# A nanobody against a helix and strand edge of holo-ACP synthase

A single leucine, set in a helix of the target, lay beneath both the framework and the CDR3 loop of the starting nanobody. That target was holo-[acyl-carrier-protein] synthase from a Chloroflexota bacterium. All structures and binding effects described here came from computation, not experiment.

Target sequence: MLRDPSYQHELPALGVDIVRVERIAGVLQRHPTRFEARVLTDAERSYVRARPENMAGRWAAKEAVSKVLGLGVRGIGWREIEIERLSTGQPMVRLHGNAALRAVQLGIAAIAVSITHEREYAVAVAFGQRTAIEA

Starting nanobody: QVQLVESGGGLVQAGGSLRLSCAASGYTISTYNLGWYRQAPGKERELVAGISDDDDYKYYADSVKGRFTISRDNAKNTVYLQMNSLKPEDTAVYYCAAIKQGYRLNLYWGQGTQVTVSS

Numbering runs sequentially along each chain, not by an antibody scheme. The leucine was target Leu101, with Ala100 and Val104 nearby on its helix and the strand segments Met92 to Leu95 and Ala109 to Ile111 alongside. Each mutant was made from the template, the best design so far, and compared with it. All mutations were in the binder.

## CDR3 and its neighbors in CDR2

The first mutant combined Y103W and L105Y. Binder Tyr103 had touched target Met92 and hydrogen-bonded to Glu84, while binder Leu105 had packed against target Ala100 and paired backbones with Ala109. In the prediction, the pair seemed to hurt binding badly. No reliable pose emerged, so crowding by the larger rings was only a guess.

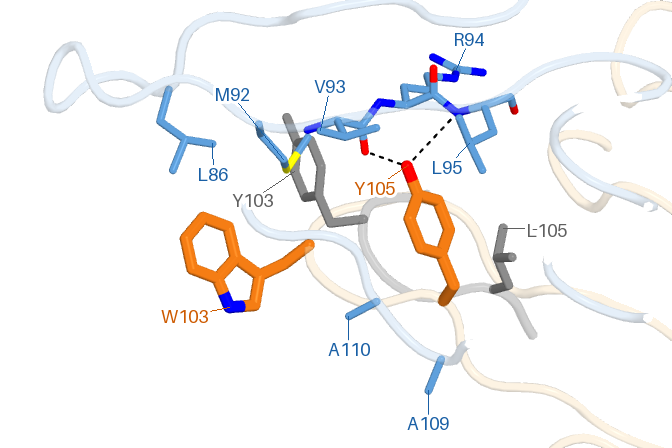
Y103W and L105Y near target Met92, Leu95 and Ala109, with old side chains gray, new ones orange and target residues blue. Only one of the repeated predictions is pictured each time, with dashes for its possible hydrogen bonds; a bond that most other predictions lack is treated as absent in the text.

G102E replaced a glycine that only grazed target Val93 and Arg94. This mutant was expected to bind more weakly than the template. Its placement was uncertain, leaving no contacts to explain the loss.

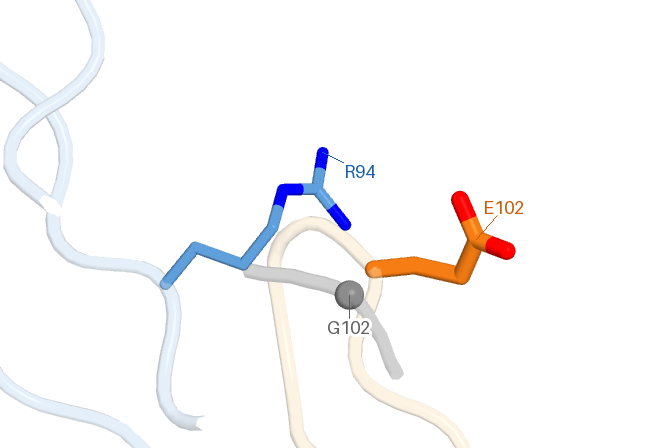
G102E beside target Arg94.

K58N, Y59D and I99L came together. Binder Lys58 had brushed target Asn98, Tyr59 had leaned on target Arg74 and Asn98, and Ile99 had covered the target's Ala100, Leu101 and Val104. The set was predicted to destabilize the complex. Without a dependable pose, the blame could not be divided.

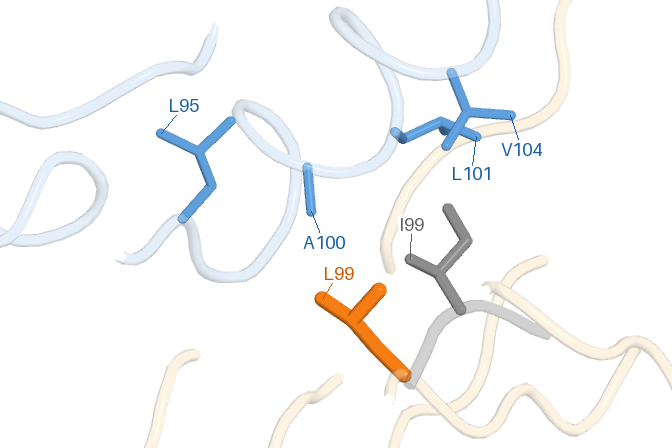
I99L with target Leu95, Ala100, Leu101 and Val104.

I99V and Q101F changed that same isoleucine and a glutamine that had hydrogen-bonded to target His96. Predicted binding improved greatly, and this mutant became the template. The pose shifted, with binder Val99 resting on target Leu101 and Val104. Binder Phe101 made a backbone hydrogen bond to target Leu95 and packed among Leu95, Ala103 and Ile108 to Ile111. Burying a ring between helix and strand was a plausible source of the gain, though neither mutation was tested alone here.

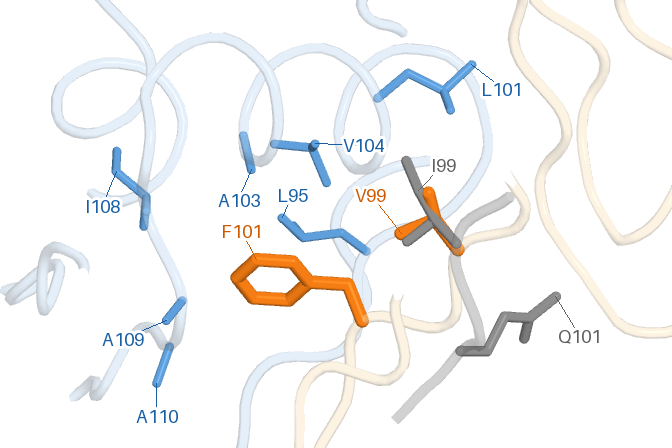
Q101F and I99V among target Leu95, Leu101, Ala103, Val104 and Ala109.

## Around the target helix

N33R, Y57Q and L105W spanned all three CDRs. Binder Asn33 had hydrogen-bonded to the backbone of target Gly97 and touched His96, Ala100 and Leu101. Binder Tyr57 had skimmed target Gly75 and Glu80, and Leu105 had rested on target Ala109. Together the mutations made for a far worse predicted binder. No trustworthy pose was found, although the added bulk at 33 or 105 may have been hard to accommodate.

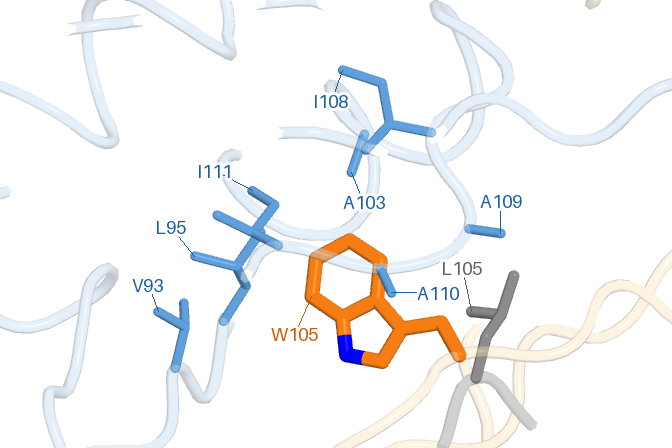
L105W near target Leu95, Ala103, Ile108 and Ala109.

V99I and L107Y enlarged binder residues that both touched target Val104, with Val99 also reaching Leu101. They seemed to damage modelled binding severely. In a shifted pose, Ile99 kept only Val104, Tyr107 hardly reached it, and binder Asn33 lost its packing. Isoleucine had fitted the starting pose, but the arrangement around binder Phe101 perhaps left less room.

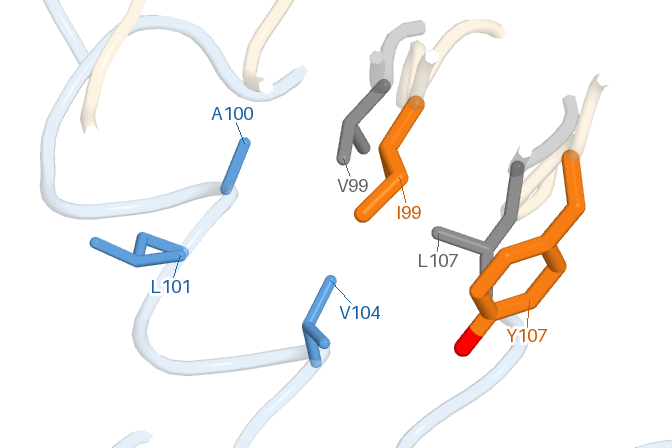
V99I and L107Y facing target Ala100, Leu101 and Val104.

Y59M and V99R replaced a tyrosine lying on target Asn98 and the valine on target Leu101 and Val104. Far weaker binding than the template's was predicted. The mutant had no convincing pose, but a long, charged arginine would be an unlikely partner for that nonpolar helix face.

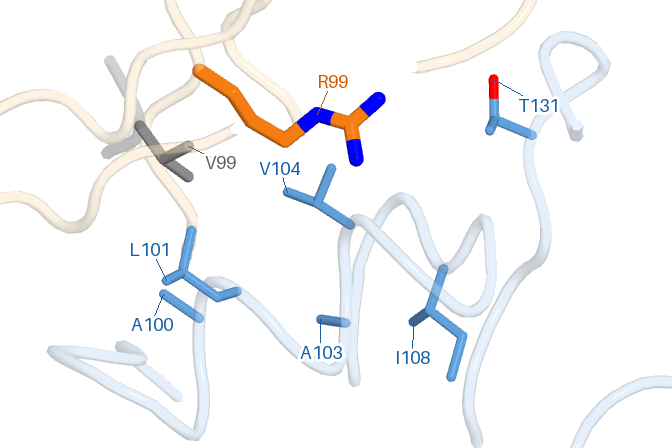
V99R near target Ala100, Leu101, Ala103 and Val104.

## The strand edge and the helix beside it

G102E was tried again on the current template, where the glycine still made only glancing contact with target Val93 and Arg94. It was computed to stabilize the complex and was carried forward. Binder Glu102 formed a salt bridge with target Arg94, and binder Tyr103 gained backbone hydrogen bonds to target Val93 and Ile111. The same mutation had lost on the starting design, so it probably needed the loop placement that came with I99V and Q101F.

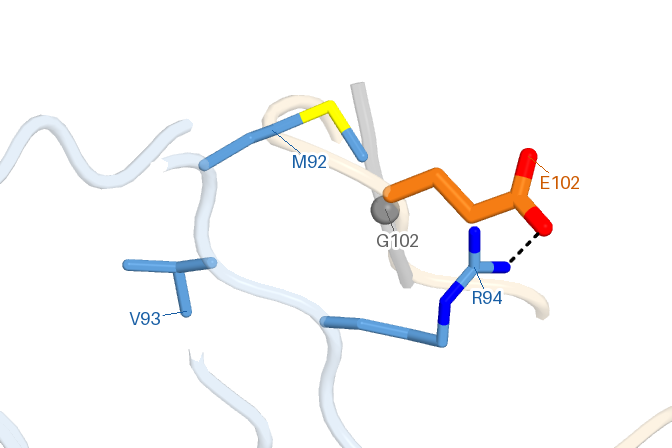
G102E with target Met92, Val93 and Arg94.

N33M removed the asparagine that bonded to the target's Gly97 backbone and touched His96, Ala100 and Leu101. Predicted binding weakened sharply. The methionine reached target Leu101 and Val104, but the pose shifted, and binder Tyr37 and Leu47 lost their hold on Leu101. A longer, nonpolar side chain apparently found new contacts at the expense of the framework's.

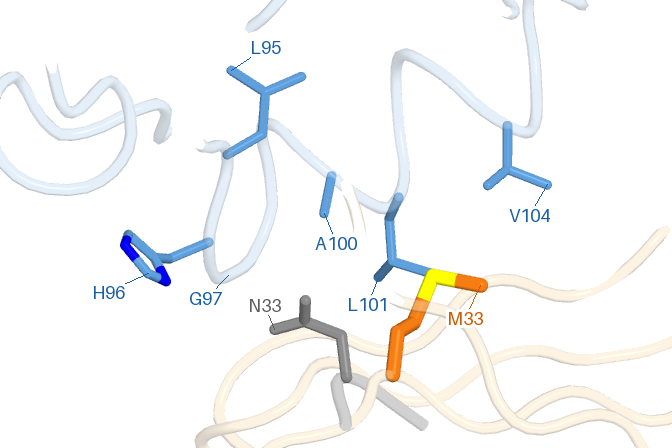
N33M near target His96, Gly97, Leu101 and Val104.

F101M exchanged the ring lying among target Leu95, Ala103 and Ala109 to Ile111 for a flexible chain. This made for a worse binder in the model. Methionine kept the backbone bond to target Leu95 and touched Ile108, but lost Ala103 and Ala109. The broad, rigid ring presumably filled this space better.

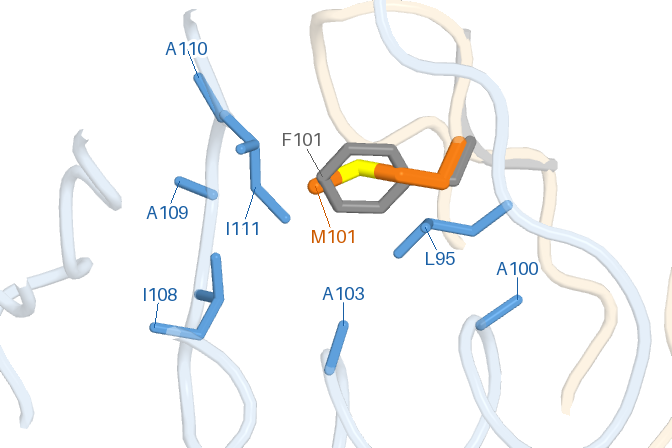
F101M among target Leu95, Ala103, Ile108, Ala109 and Ile111.

K58T and V99I altered a lysine with no lasting target contact and the valine now covering target Ala100, Leu101 and Val104. The pair appeared very harmful to predicted binding. Thr58 made no lasting contact either, while Ile99 again held only Val104 and binder Asn33 lost its bond to target Gly97. The recurring pattern suggested that one extra carbon at 99 disturbed the fit along the helix.

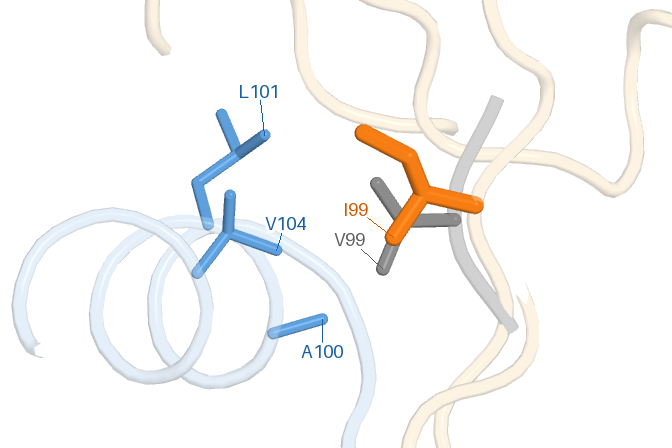
V99I against target Ala100, Leu101 and Val104.

G35K and F101R put positive charges in place of a glycine that just reached target Leu101 and the phenylalanine packed beside target Leu95. Binding was expected to fall far below the template's. No credible pose resulted, though either charge would probably have been costly to bury in such nonpolar surroundings.

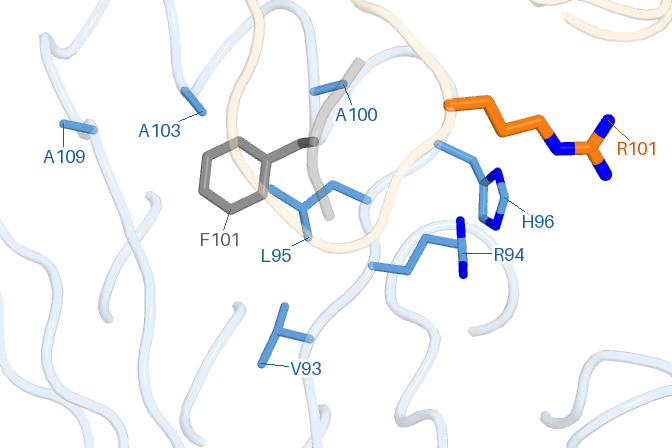
F101R, laid onto the earlier design's pose, near target Val93, Leu95, Ala103 and Ala109.

## CDR2 and the tip of CDR3

Y57H, K58T and Y103G were introduced together. Binder Tyr57 and Lys58 had no persistent contacts, whereas Tyr103 packed on target Met92 and paired backbones with Val93 and Ile111. The combination was predicted to stabilize the complex, and it became the template. His57 and Thr58 stayed clear of the target, and Gly103 kept the backbone bonds. The tyrosine ring thus looked dispensable, but the contacts did not explain the gain or single out a mutation.

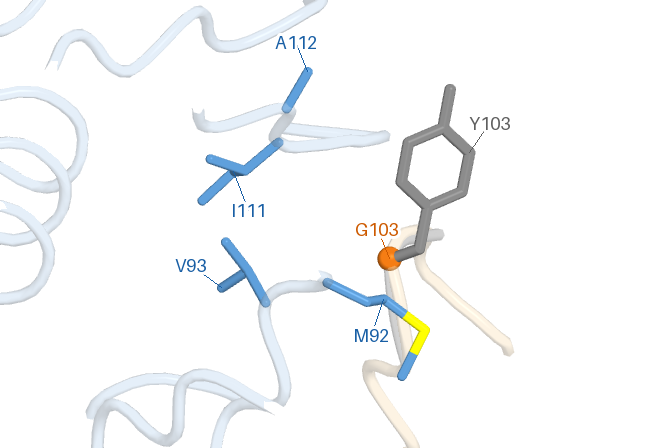
Y103G with target Met92, Val93 and Ile111.

S52L and E102Q changed a serine that brushed target Gly97 and the glutamate that touched target Met92 and formed the salt bridge to Arg94. Computed binding dropped steeply. Gln102 still lay against Arg94, without the charge pairing. Leu52 packed on Gly97, while binder Asp53 lost a hydrogen bond to target His96. Either the missing charge or crowding at that loop could have been responsible.

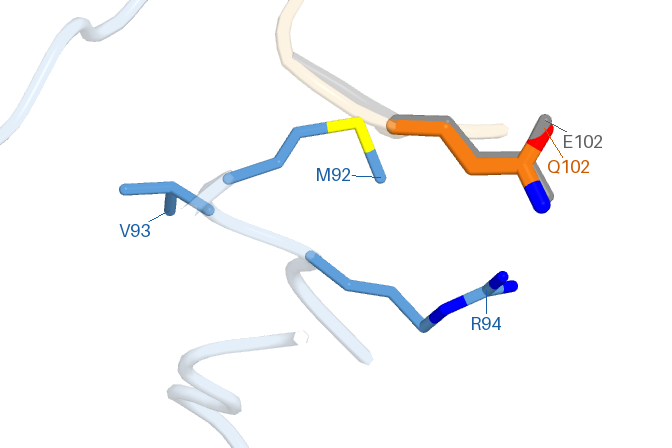
E102Q beside target Met92, Val93 and Arg94.

## CDR1 and the loop before the helix

The next mutant carried N33D, G50Y and Y59F. Binder Asn33 had held the target's Gly97 backbone, Gly50 had grazed target Leu101, and Tyr59 now hydrogen-bonded to target Glu80 while touching Gly97 and Asn98. The result was a much worse predicted binder. Asp33 scarcely met the target, and both new rings settled on Leu101, whose backbone bond to binder Tyr37 disappeared. The rings may have displaced the framework, and neither Asp33 nor Phe59 could donate its predecessor's side-chain hydrogen bond.

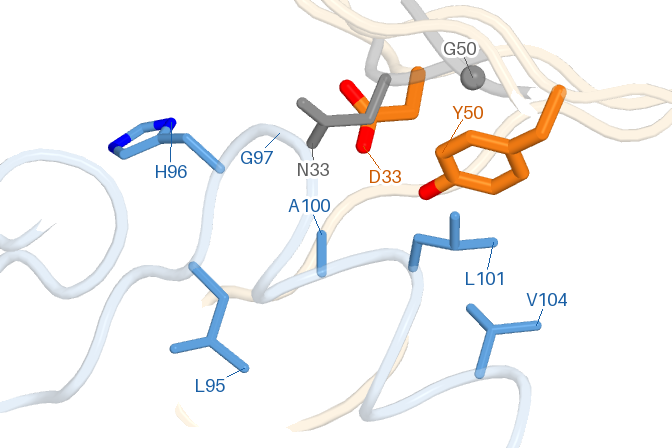
N33D and G50Y near target His96, Gly97, Ala100 and Leu101.

N33E, G35L and Y59Q replaced the same asparagine and tyrosine, along with the other glycine bordering target Leu101. These seemed to cost a great deal of predicted binding. Glu33 kept a bond to target Gly97 but lost Ala100 and Leu101, Leu35 found no stable contact, and Gln59 traded target Glu80 for a bond to Asn98. Binder Tyr37 again lost the helix, perhaps because the longer side chains at 33 and 35 held it away.

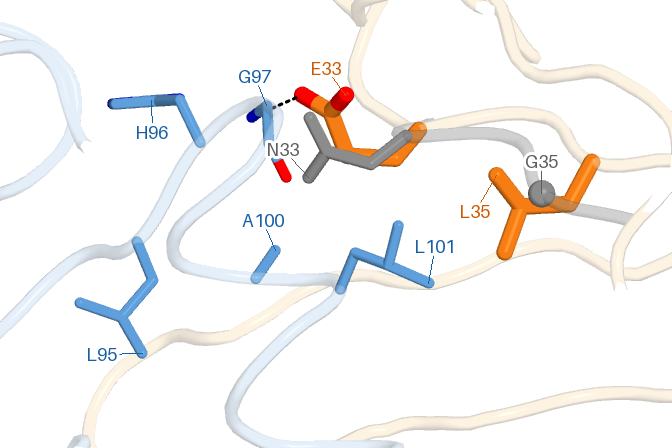
N33E and G35L near target His96, Gly97, Ala100 and Leu101.

## What the target wants

The best design carried Y57H, K58T, I99V, Q101F, G102E and Y103G. It was predicted to bind far better than the start, with a confidently modelled interface.

Final nanobody: QVQLVESGGGLVQAGGSLRLSCAASGYTISTYNLGWYRQAPGKERELVAGISDDDDHTYYADSVKGRFTISRDNAKNTVYLQMNSLKPEDTAVYYCAAVKFEGRLNLYWGQGTQVTVSS

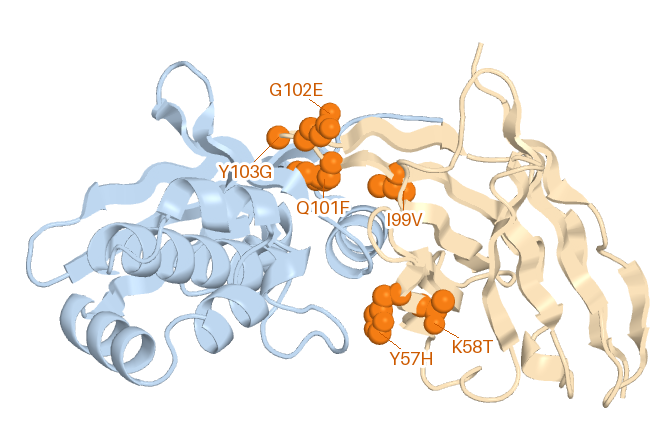
The whole final complex, with the target pale blue, the binder pale orange and side chains that differ from the start as orange spheres.

The predictions favored a CDR3 that filled the space between helix and strands. That meant a compact valine at binder position 99 against target Ala100, Leu101 and Val104, and an aromatic ring at 101 beside target Leu95. With those in place, an acid at 102 suited target Arg94, while 103 needed only its backbone to pair with target Val93 and Ile111.

Around this core, the favored design kept the short, polar Asn33 at target Gly97, Tyr59 at target Glu80, and Tyr37, Leu47, Leu105 and Leu107 along the helix. The predictions argued against methionine at binder position 33 or 101. Less certainly, since these came in combinations, they disfavored larger residues at 33, 35, 50, 99 and 105, positive charges on the nonpolar surface, and giving up the charge at 102.